Side-chain requirements of a minibinder against a bacterial replication initiator domain

A phenylalanine on a short helix, just beyond the end of a β-strand, is the most distinctive residue of the site examined here. The target was a bacterial replication initiator A N-terminal domain-containing protein, and the binder was a 71-residue miniprotein.

Target sequence: MTNTIYIHQPEKIISFTRLPNFLFEAPSFKPLSNEAKVLYAFILRRAELSRKNGWEDEYGRIYLYYPICEVVALLHCGRQKAVNTLRELQYAGLVEIQKQGCGKPNRIYPKSYEAVPNTDFKKSGCGTPEG

Starting binder sequence: EEERERRIYLVPIRLDDDEVIRVAIIIYEEDGFYHARPYELDDDGRPRPLDGEALVIVFYLAIEIFEELRQ

Predicted starting complex, target first:
């Protein structure tokens, strides 16, 4: 016979991930490696904690810290792979990395995809009729 | 959209060369996100939280499942 208990700290008991649909639906993100998608999911989780801690720049943009050694540990990969995976996200526009100068860790600004109406960049120029 | 159904995947996951564990993954889509809630199952089938290396492996499996679901 198993009794249930009240959940006081759900993050300690319920492990889950979520990934935005756009990573799978928008064509520009389909080339992202699975490692990059995993890293982005964990960056988003950490960003939720950063909001609770009040880590915002002067424009209200949420940032976080994610040292390469933690990416290595997360992905169980070599350092070069970890750097390249973070770079994938940077090139895809899903993170912006801001260097803070000597001795300070880089800030990582997570970014999301926003569909821009009628600005589809599929090489069809302006005025392309919709179906 | 009719993606409110929840699916449960029972999968074995091989950790480093350590052992194979049994994991239940609850998959659903909600509010523009694909969700995966994993639980490690003990020998009696009781769920417990999953963490560490196994959690990352589940993320990789979840990505493959999400790719399949959007087809």
């Amino acid at each position: 016979m198993t009794n249930t208990i009240y959940i006081h700290q759900p993050e300690k008991i319920i492990s889950f991930t979520r990934l935005p649909n756009f990573l799978f639906e928008a064509p520009s993100f389909k080339p992202l490696s699975n490692e990059a998608k995993v890293l982005y999911a964990f960056i988003l989780r950490r960003a939720e904690l950063s909001r609770k801690n009040g880590w915002e720049d002067e424009y209200g943009r949420i940032y976080l810290y994610y040292p390469i050694c933690e990416v290595v540990a997360l992905l169980h990969c070599g350092r070069q792979k970890a750097v390249n995976t973070l770079r994938e996200l940077q090139y895809a526009g899903l993170v912006e990395i801001q260097k803070q100068g000597c001795g300070k860790p880089n800030r990582i600004y997570p970014k999301s995809y926003e569909a821009v109406p009628n600005t589809d960049f599929k090489k069809s120029g302006c005025g392309t009729p919709e179906g | 959209e009719e993606e409110r159904e929840r699916r449960i995947y029972l999968v074995p996951i091989r950790l480093d060369d350590d052992e194979v564990i049994r994991v239940a993954i609850i998959i659903y889509e909600e509010d523009g996100f694909y969700h995966a809630r994993p639980y490690e199952l003990d020998d009696d089938g009781r769920p417990r939280p999953l963490d560490g290396e196994a959690l990352v492996i589940v993320f990789y499996l979840a990505i493959e499942i999400f790719e399949e679901l959007r087809q």

In the starting model, the binder's third strand paired with the target strand running from S15 to P20. The binder's helix lay across that phenylalanine, F24, and the target's V38, F42 and L74. All structures were computed, and every binding change reflects a model's prediction about the interface rather than a measurement. Each candidate was built on the best design so far and compared with it, and mutations were carried forward only where stated.

(1) The first candidate was F33M+Y34Q+R46F+F59P. The binder's F33 had rested on the target's R18, L19 and P20, its Y34 on N21 and F24, and its F59 on T17, V38 and F42, while R46 had no stable contact. With these mutations, the binder was predicted to rank below the starting design. No reliable pose emerged. Losing three aromatic side chains and placing proline within a helix could each have been harmful, but their effects could not be separated.

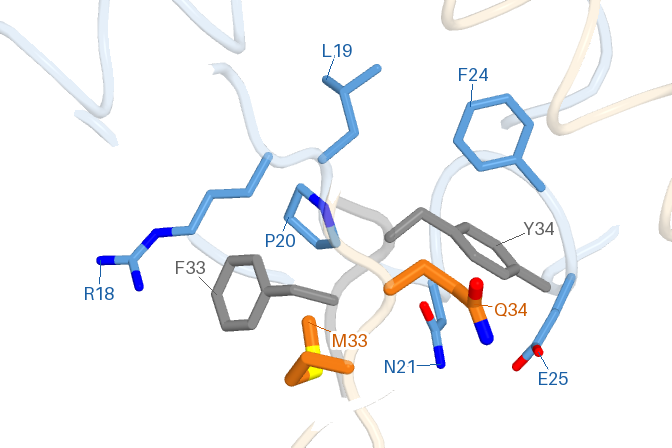
Y34Q and F33M overlaid on the earlier pose near target R18 to N21 and F24, with old side chains gray, new ones orange and target residues blue. Throughout, dashed lines are the polar contacts of just the one model drawn; the text goes by what most predictions agree on, which may be fewer bonds.

(2) Y60L replaced a tyrosine of the binder's helix that lay against the target's E35 and V38. The modelled complex was about as stable as before. Leucine kept both contacts and reached target N34, which suggested that a moderately sized nonpolar side chain could do the work of the ring.

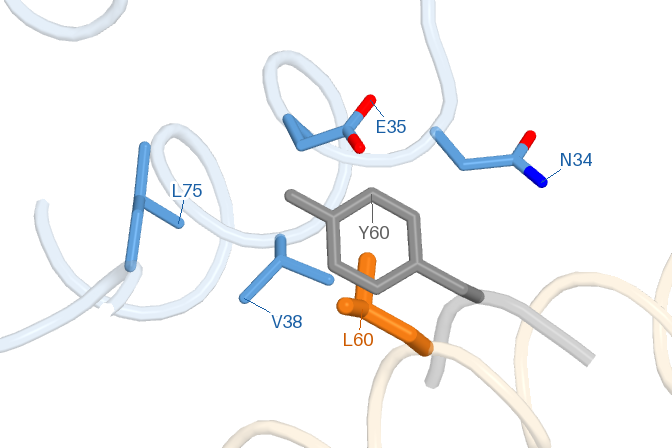
Y60L beside target N34, E35 and V38.

(3) F33I, on its own, changed the binder's strand residue that covered target R18, L19 and P20. It was predicted to reduce affinity, and the binder could no longer be placed with confidence. Isoleucine generally suits a strand, so the likelier cause was the loss of a broad, flat ring against the target's arginine and proline.

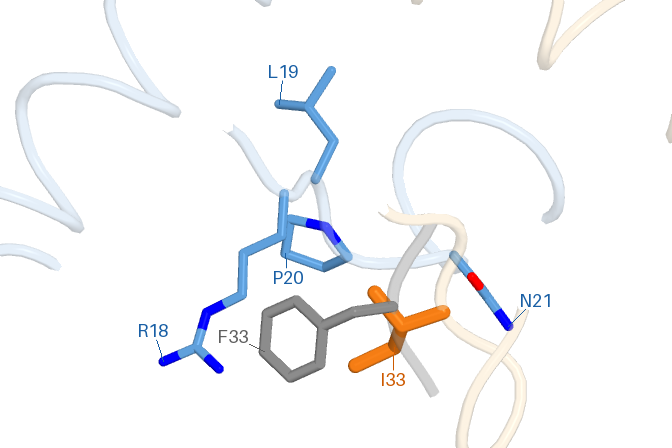
F33I overlaid on the earlier pose, with target R18, L19, P20 and N21.

(4) F33I+L50I+E53W+L55I combined that substitution with three others. The backbone of the binder's L50 had hydrogen-bonded to target S15, while E53 grazed target H76 and L55 grazed S15 and F42. The prediction was a worse binder, without a dependable pose. F33I had done as much alone, so little could be learned about its companions.

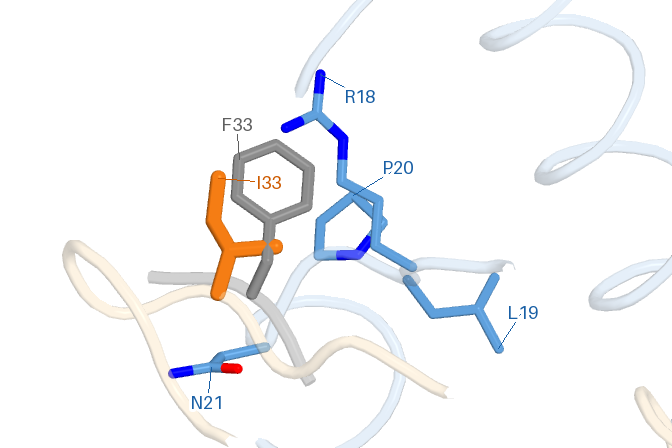
F33I from the combined candidate, overlaid on the earlier pose near target R18 to N21.

(5) F66I altered a binder helix residue that touched the target's L19 and F24. The computed consequence for complex formation was a gain, and the mutation was carried forward. Isoleucine retained only F24, but the binder's L55, V56 and R70 picked up target S15, L75 and E25, respectively, while its I63 left L19. The smaller side chain may have let the helix settle better along its length.

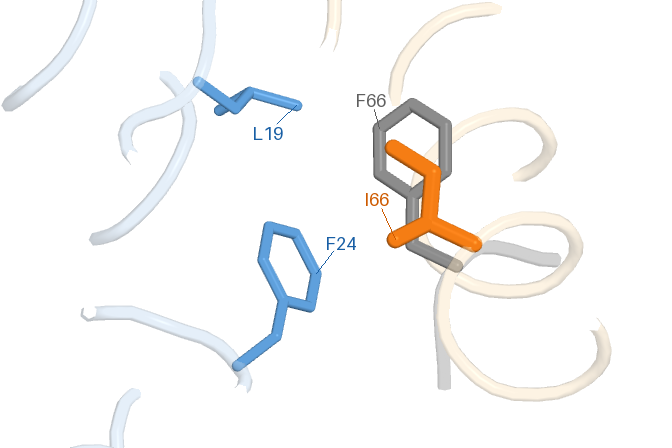
F66I beside target L19 and F24.

(6) G52P replaced a glycine at the start of the binder's helix, whose backbone hydrogen-bonded to target H76. This candidate was expected to rank alongside the best design so far. The bond disappeared, and the binder's L55 came to rest on target F42. Proline is often tolerated where a helix begins, and the lost bond was apparently dispensable.

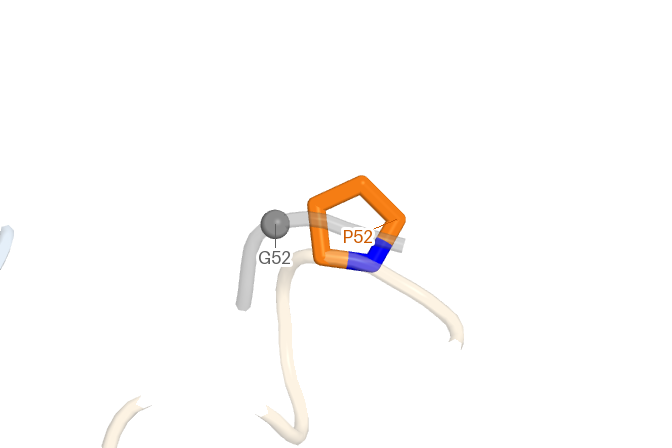
G52P, with the old binder overlaid on the new pose and no target residue near enough to be drawn.

(7) A36M lengthened a binder strand residue that paired with target T17 through its backbone. The predicted stability of the complex was essentially unchanged. Methionine lay along target T17, R18 and L19, but the pose shifted, and contacts were lost elsewhere, including those of the binder's F33 with L19 and R37 with F16. Gains and losses probably cancelled.

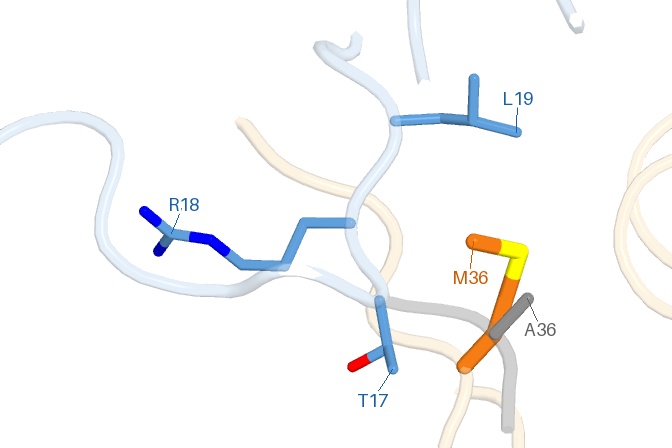
A36M beside target T17, R18 and L19.

(8) F59A removed a ring from the binder's helix that was in contact with target F16, T17, V38 and F42. A large increase in affinity was predicted, and the mutation was adopted. Alanine touched only V38, but the pose shifted, bringing the binder's P38 onto target F16 and its V56 onto F42 and L74 instead of L75. The phenylalanine had plausibly been too bulky, holding the binder in a poorer position despite its contacts.

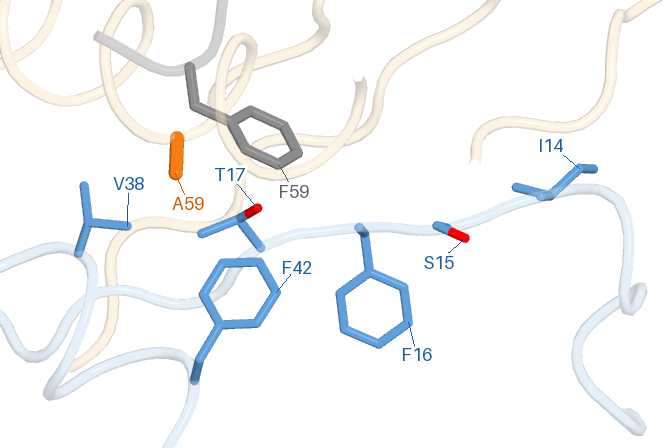
F59A among target F16, T17, V38 and F42.

(9) In Y34F+L50M+L55Q+A59V, the binder's Y34 had paired with target L19 and lain against N21 and F24. Its L50 had grazed target S15, its L55 touched F42, and its A59 touched V38. The model indicated a worse binder. Phenylalanine preserved the tyrosine's contacts, methionine found no stable partner, glutamine traded F42 for a hydrogen bond to S15, and valine added T17 and F42. The binder's P38 also left target F16. Poorer packing near the target's strand may have contributed, but no single mutation could be blamed.

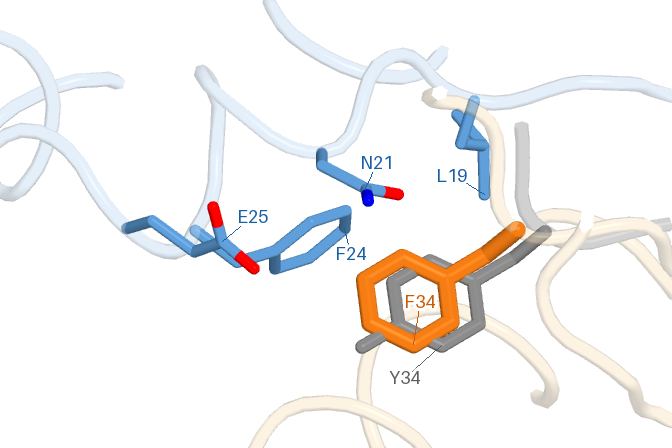
Y34F beside target L19, N21, F24 and E25.

(10) R37E reversed the charge of a binder strand residue lying on target F16. It was predicted to make no real difference to complex formation. Glutamate left F16 and only brushed target S15, so neither the arginine's charge nor its packing seemed essential.

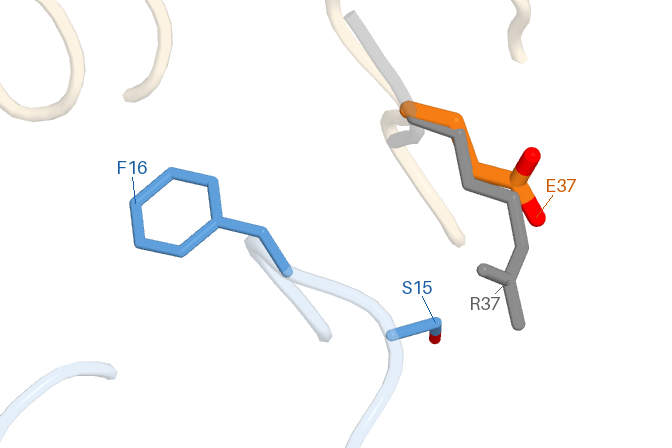
R37E beside target S15 and F16.

(11) A36V+R37E+P38S+L55E changed three consecutive positions in the binder's strand and one in its helix. A36 had paired with target T17, R37 and P38 had touched F16, and L55 had touched F42. The candidate was predicted to rank above the best design so far, and all four mutations were retained. V36 added side-chain contact with target T17, and E37 lay on I14 and F16. S38, which has the backbone NH that proline lacks, extended the strand pairing to target S15. E55 stayed on F42 while hydrogen-bonding to S15 and forming a salt bridge with target R45. The longer pairing and the salt bridge were plausible causes, although only R37E had been tested alone, with no evident effect.

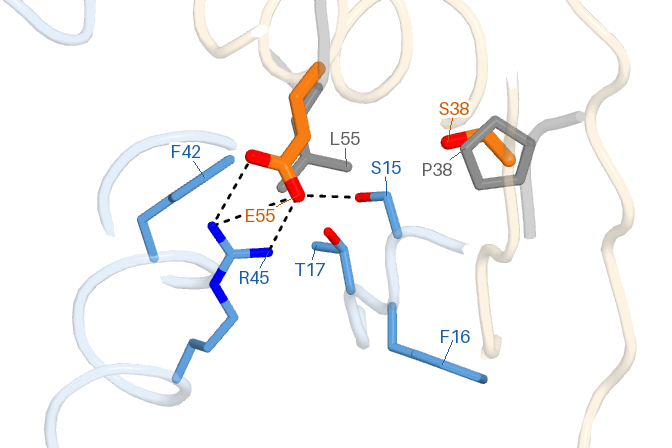
L55E and P38S near target S15, F16, T17, F42 and R45.

(12) Next came D16S+A59V+E64D+E67R. The binder's D16 had hydrogen-bonded to target H76, its A59 touched V38, its E64 grazed N34, and its E67 lay on F24. The computed complex was neither clearly stabilized nor destabilized. Serine lost H76, valine added target T17, L19 and F42, and aspartate still grazed N34. Arginine kept F24 and bonded to N34, but brought its positive charge close to target K37, which may have offset any benefit.

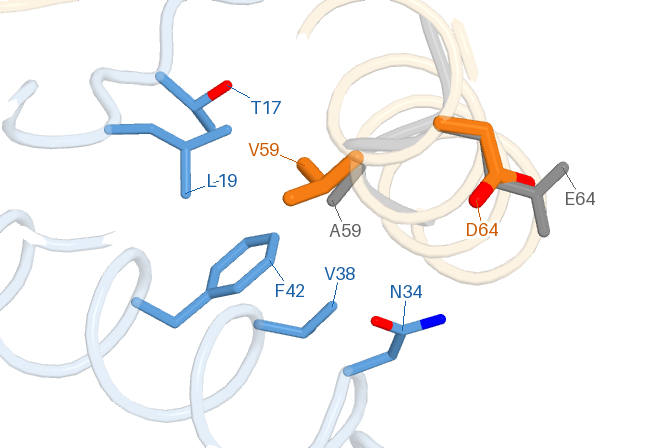
A59V and E64D near target T17, L19, N34, V38 and F42.

(13) Y60L was tested in the current background, where the binder's tyrosine covered target N34, E35 and V38. It was not predicted to alter affinity appreciably. Leucine covered the same residues, again implying that the ring and hydroxyl were unnecessary.

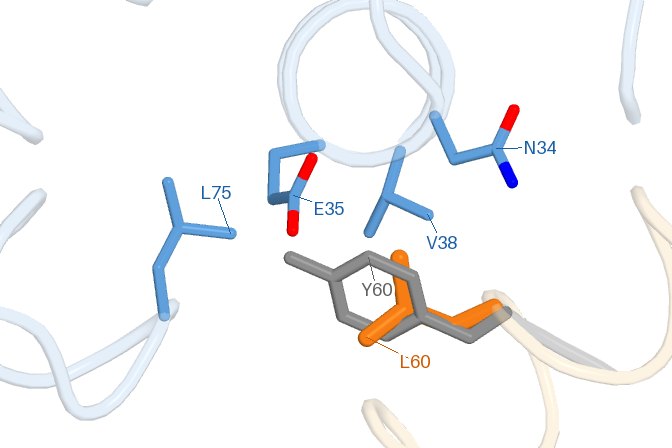
Y60L against target N34, E35 and V38.

(14) D16S alone shortened the binder loop residue that touched and hydrogen-bonded to target H76. The forecast was little or no change in binding. Serine made no lasting contact, so this bond, perhaps because it had to compete with water, appeared to be worth little.

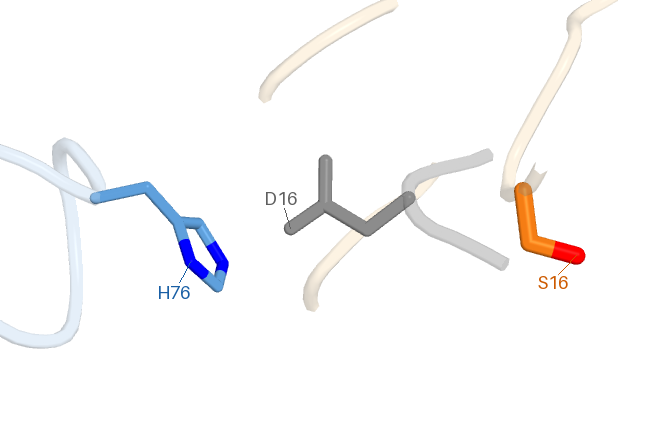
D16S near target H76.

(15) D16G+E37L+A59V+Y60L changed the binder residues facing, respectively, target H76, I14 and F16, V38, and N34, E35 and V38. The modelled effect on complex formation was negligible. Glycine lost H76, both leucines kept their predecessors' contacts, and valine added target T17 and L19. The binder's H35 gained target F16, but its V36 lost side-chain contact with T17 and its E55 lost the bond to S15. The extra nonpolar surface apparently brought no net benefit.

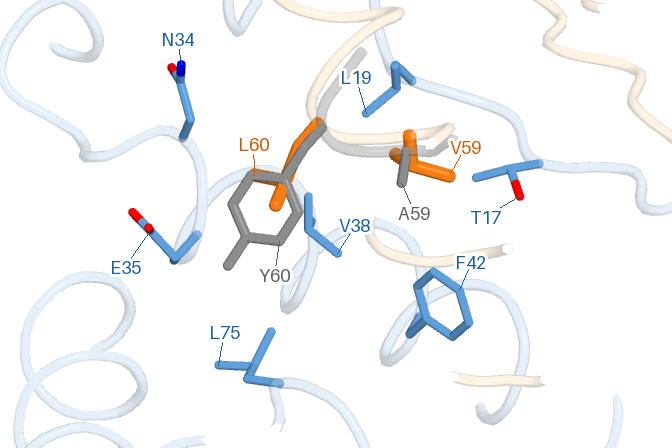
Y60L and A59V near target T17, L19, N34, E35 and V38.

(16) Y39F removed the hydroxyl from a binder strand residue that lightly touched target I13 and I14. The candidate was predicted to rank level with the best design so far. Phenylalanine remained just as peripheral, and new contacts of the binder's P47 with target I13 and V56 with F42 evidently added little.

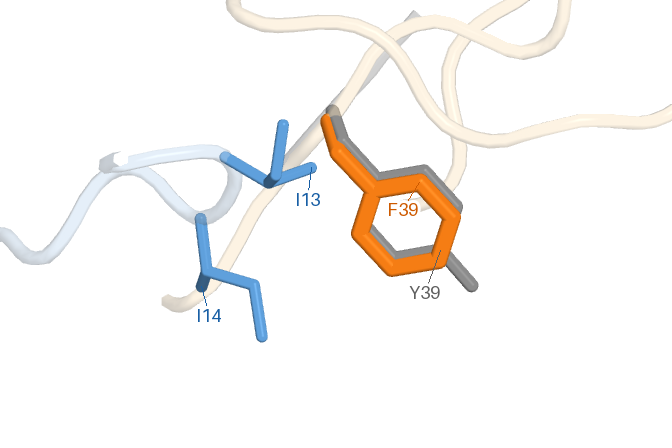
Y39F beside target I13 and I14.

(17) D43R reversed a charge in a binder loop with no persistent target contact at that position. The complex was expected to be about equally stable. Arginine also found no partner, probably explaining the indifference, although the binder's V56 gained contact with target F42.

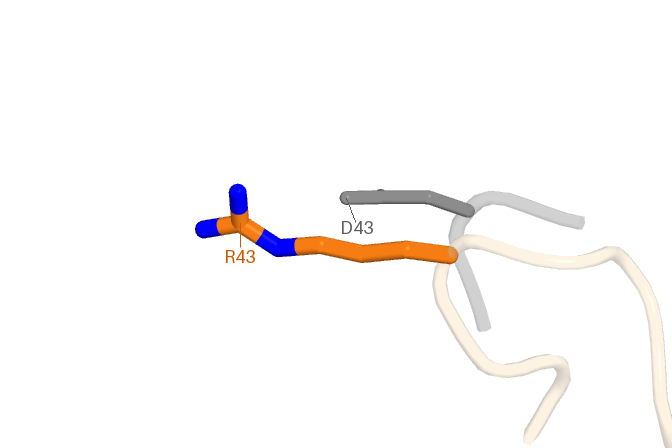
D43R, with no target residue near enough to be drawn.

(18) Y9F altered a residue of the binder's first strand that had no regular contact with the target. Predicted affinity stayed about the same. Phenylalanine likewise remained off the interface, where a missing hydroxyl would be unlikely to matter.

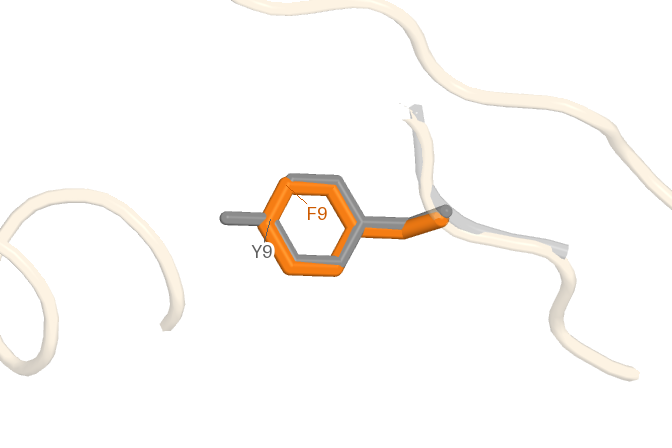
Y9F, shown without target residues because none lies close enough.

(19) P49M replaced a binder loop proline resting on target E11 and I13. The model suggested a binder of similar strength. Methionine kept I13 and lost E11, consistent with a tolerant position at the edge of the site.

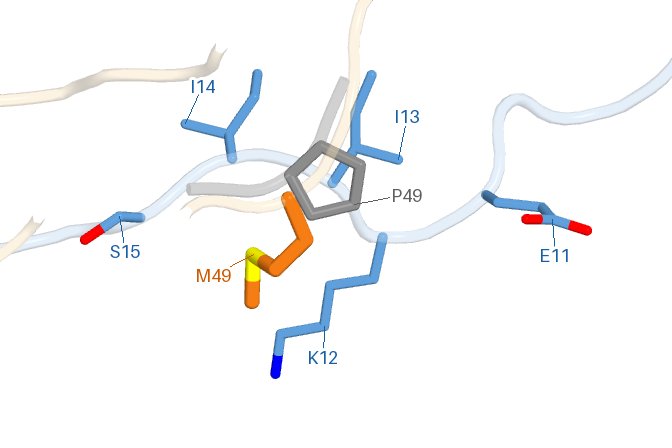
P49M beside target E11, K12, I13 and I14.

The best design overall was candidate 11, which carried A36V+R37E+P38S+L55E+F59A+F66I. It was predicted to bind far better than the starting design, with a confidently modelled interface.

Final binder sequence: EEERERRIYLVPIRLDDDEVIRVAIIIYEEDGFYHVESYELDDDGRPRPLDGEAEVIVAYLAIEIIEELRQ

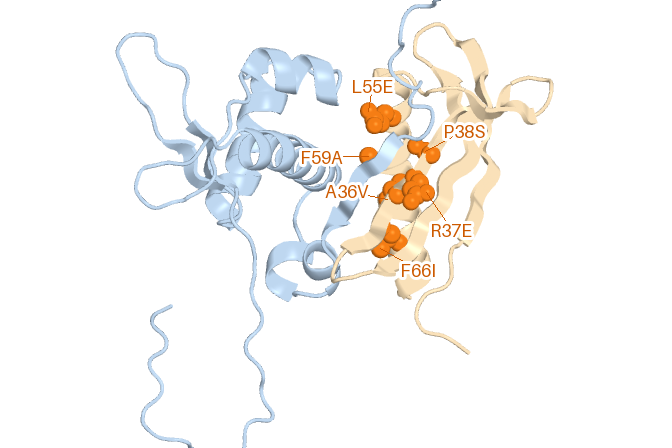
The final complex, with the target pale blue, the binder pale orange and side chains that differ from the start as orange spheres.

Taken together, the predictions favored a binder that paired a strand with the target from S15 to N21 and fitted a helix alongside it. In the strand, they favored phenylalanine at binder position 33, over the target's R18 and P20, and the best design kept tyrosine at 34, against N21 and F24. Valine at 36 and a serine at 38 able to continue the backbone pairing belonged to a favorable combination. So did glutamate at helix position 55, which met target S15, F42 and R45.

Elsewhere in the helix, the predictions favored modest size. Position 59, facing target V38, did much better with alanine than phenylalanine and tolerated valine in some combinations. Position 66 preferred isoleucine to phenylalanine against target F24, which the binder's I63, E67 and R70 also surrounded, and position 60 accepted tyrosine or leucine. The choices to avoid were replacing the ring at 33, crowding 59 or 66 with an aromatic side chain, and probably placing proline in the middle of the helix or the paired strand. Changes to peripheral loops, to bonds with target H76 and to residues off the interface offered little predicted gain.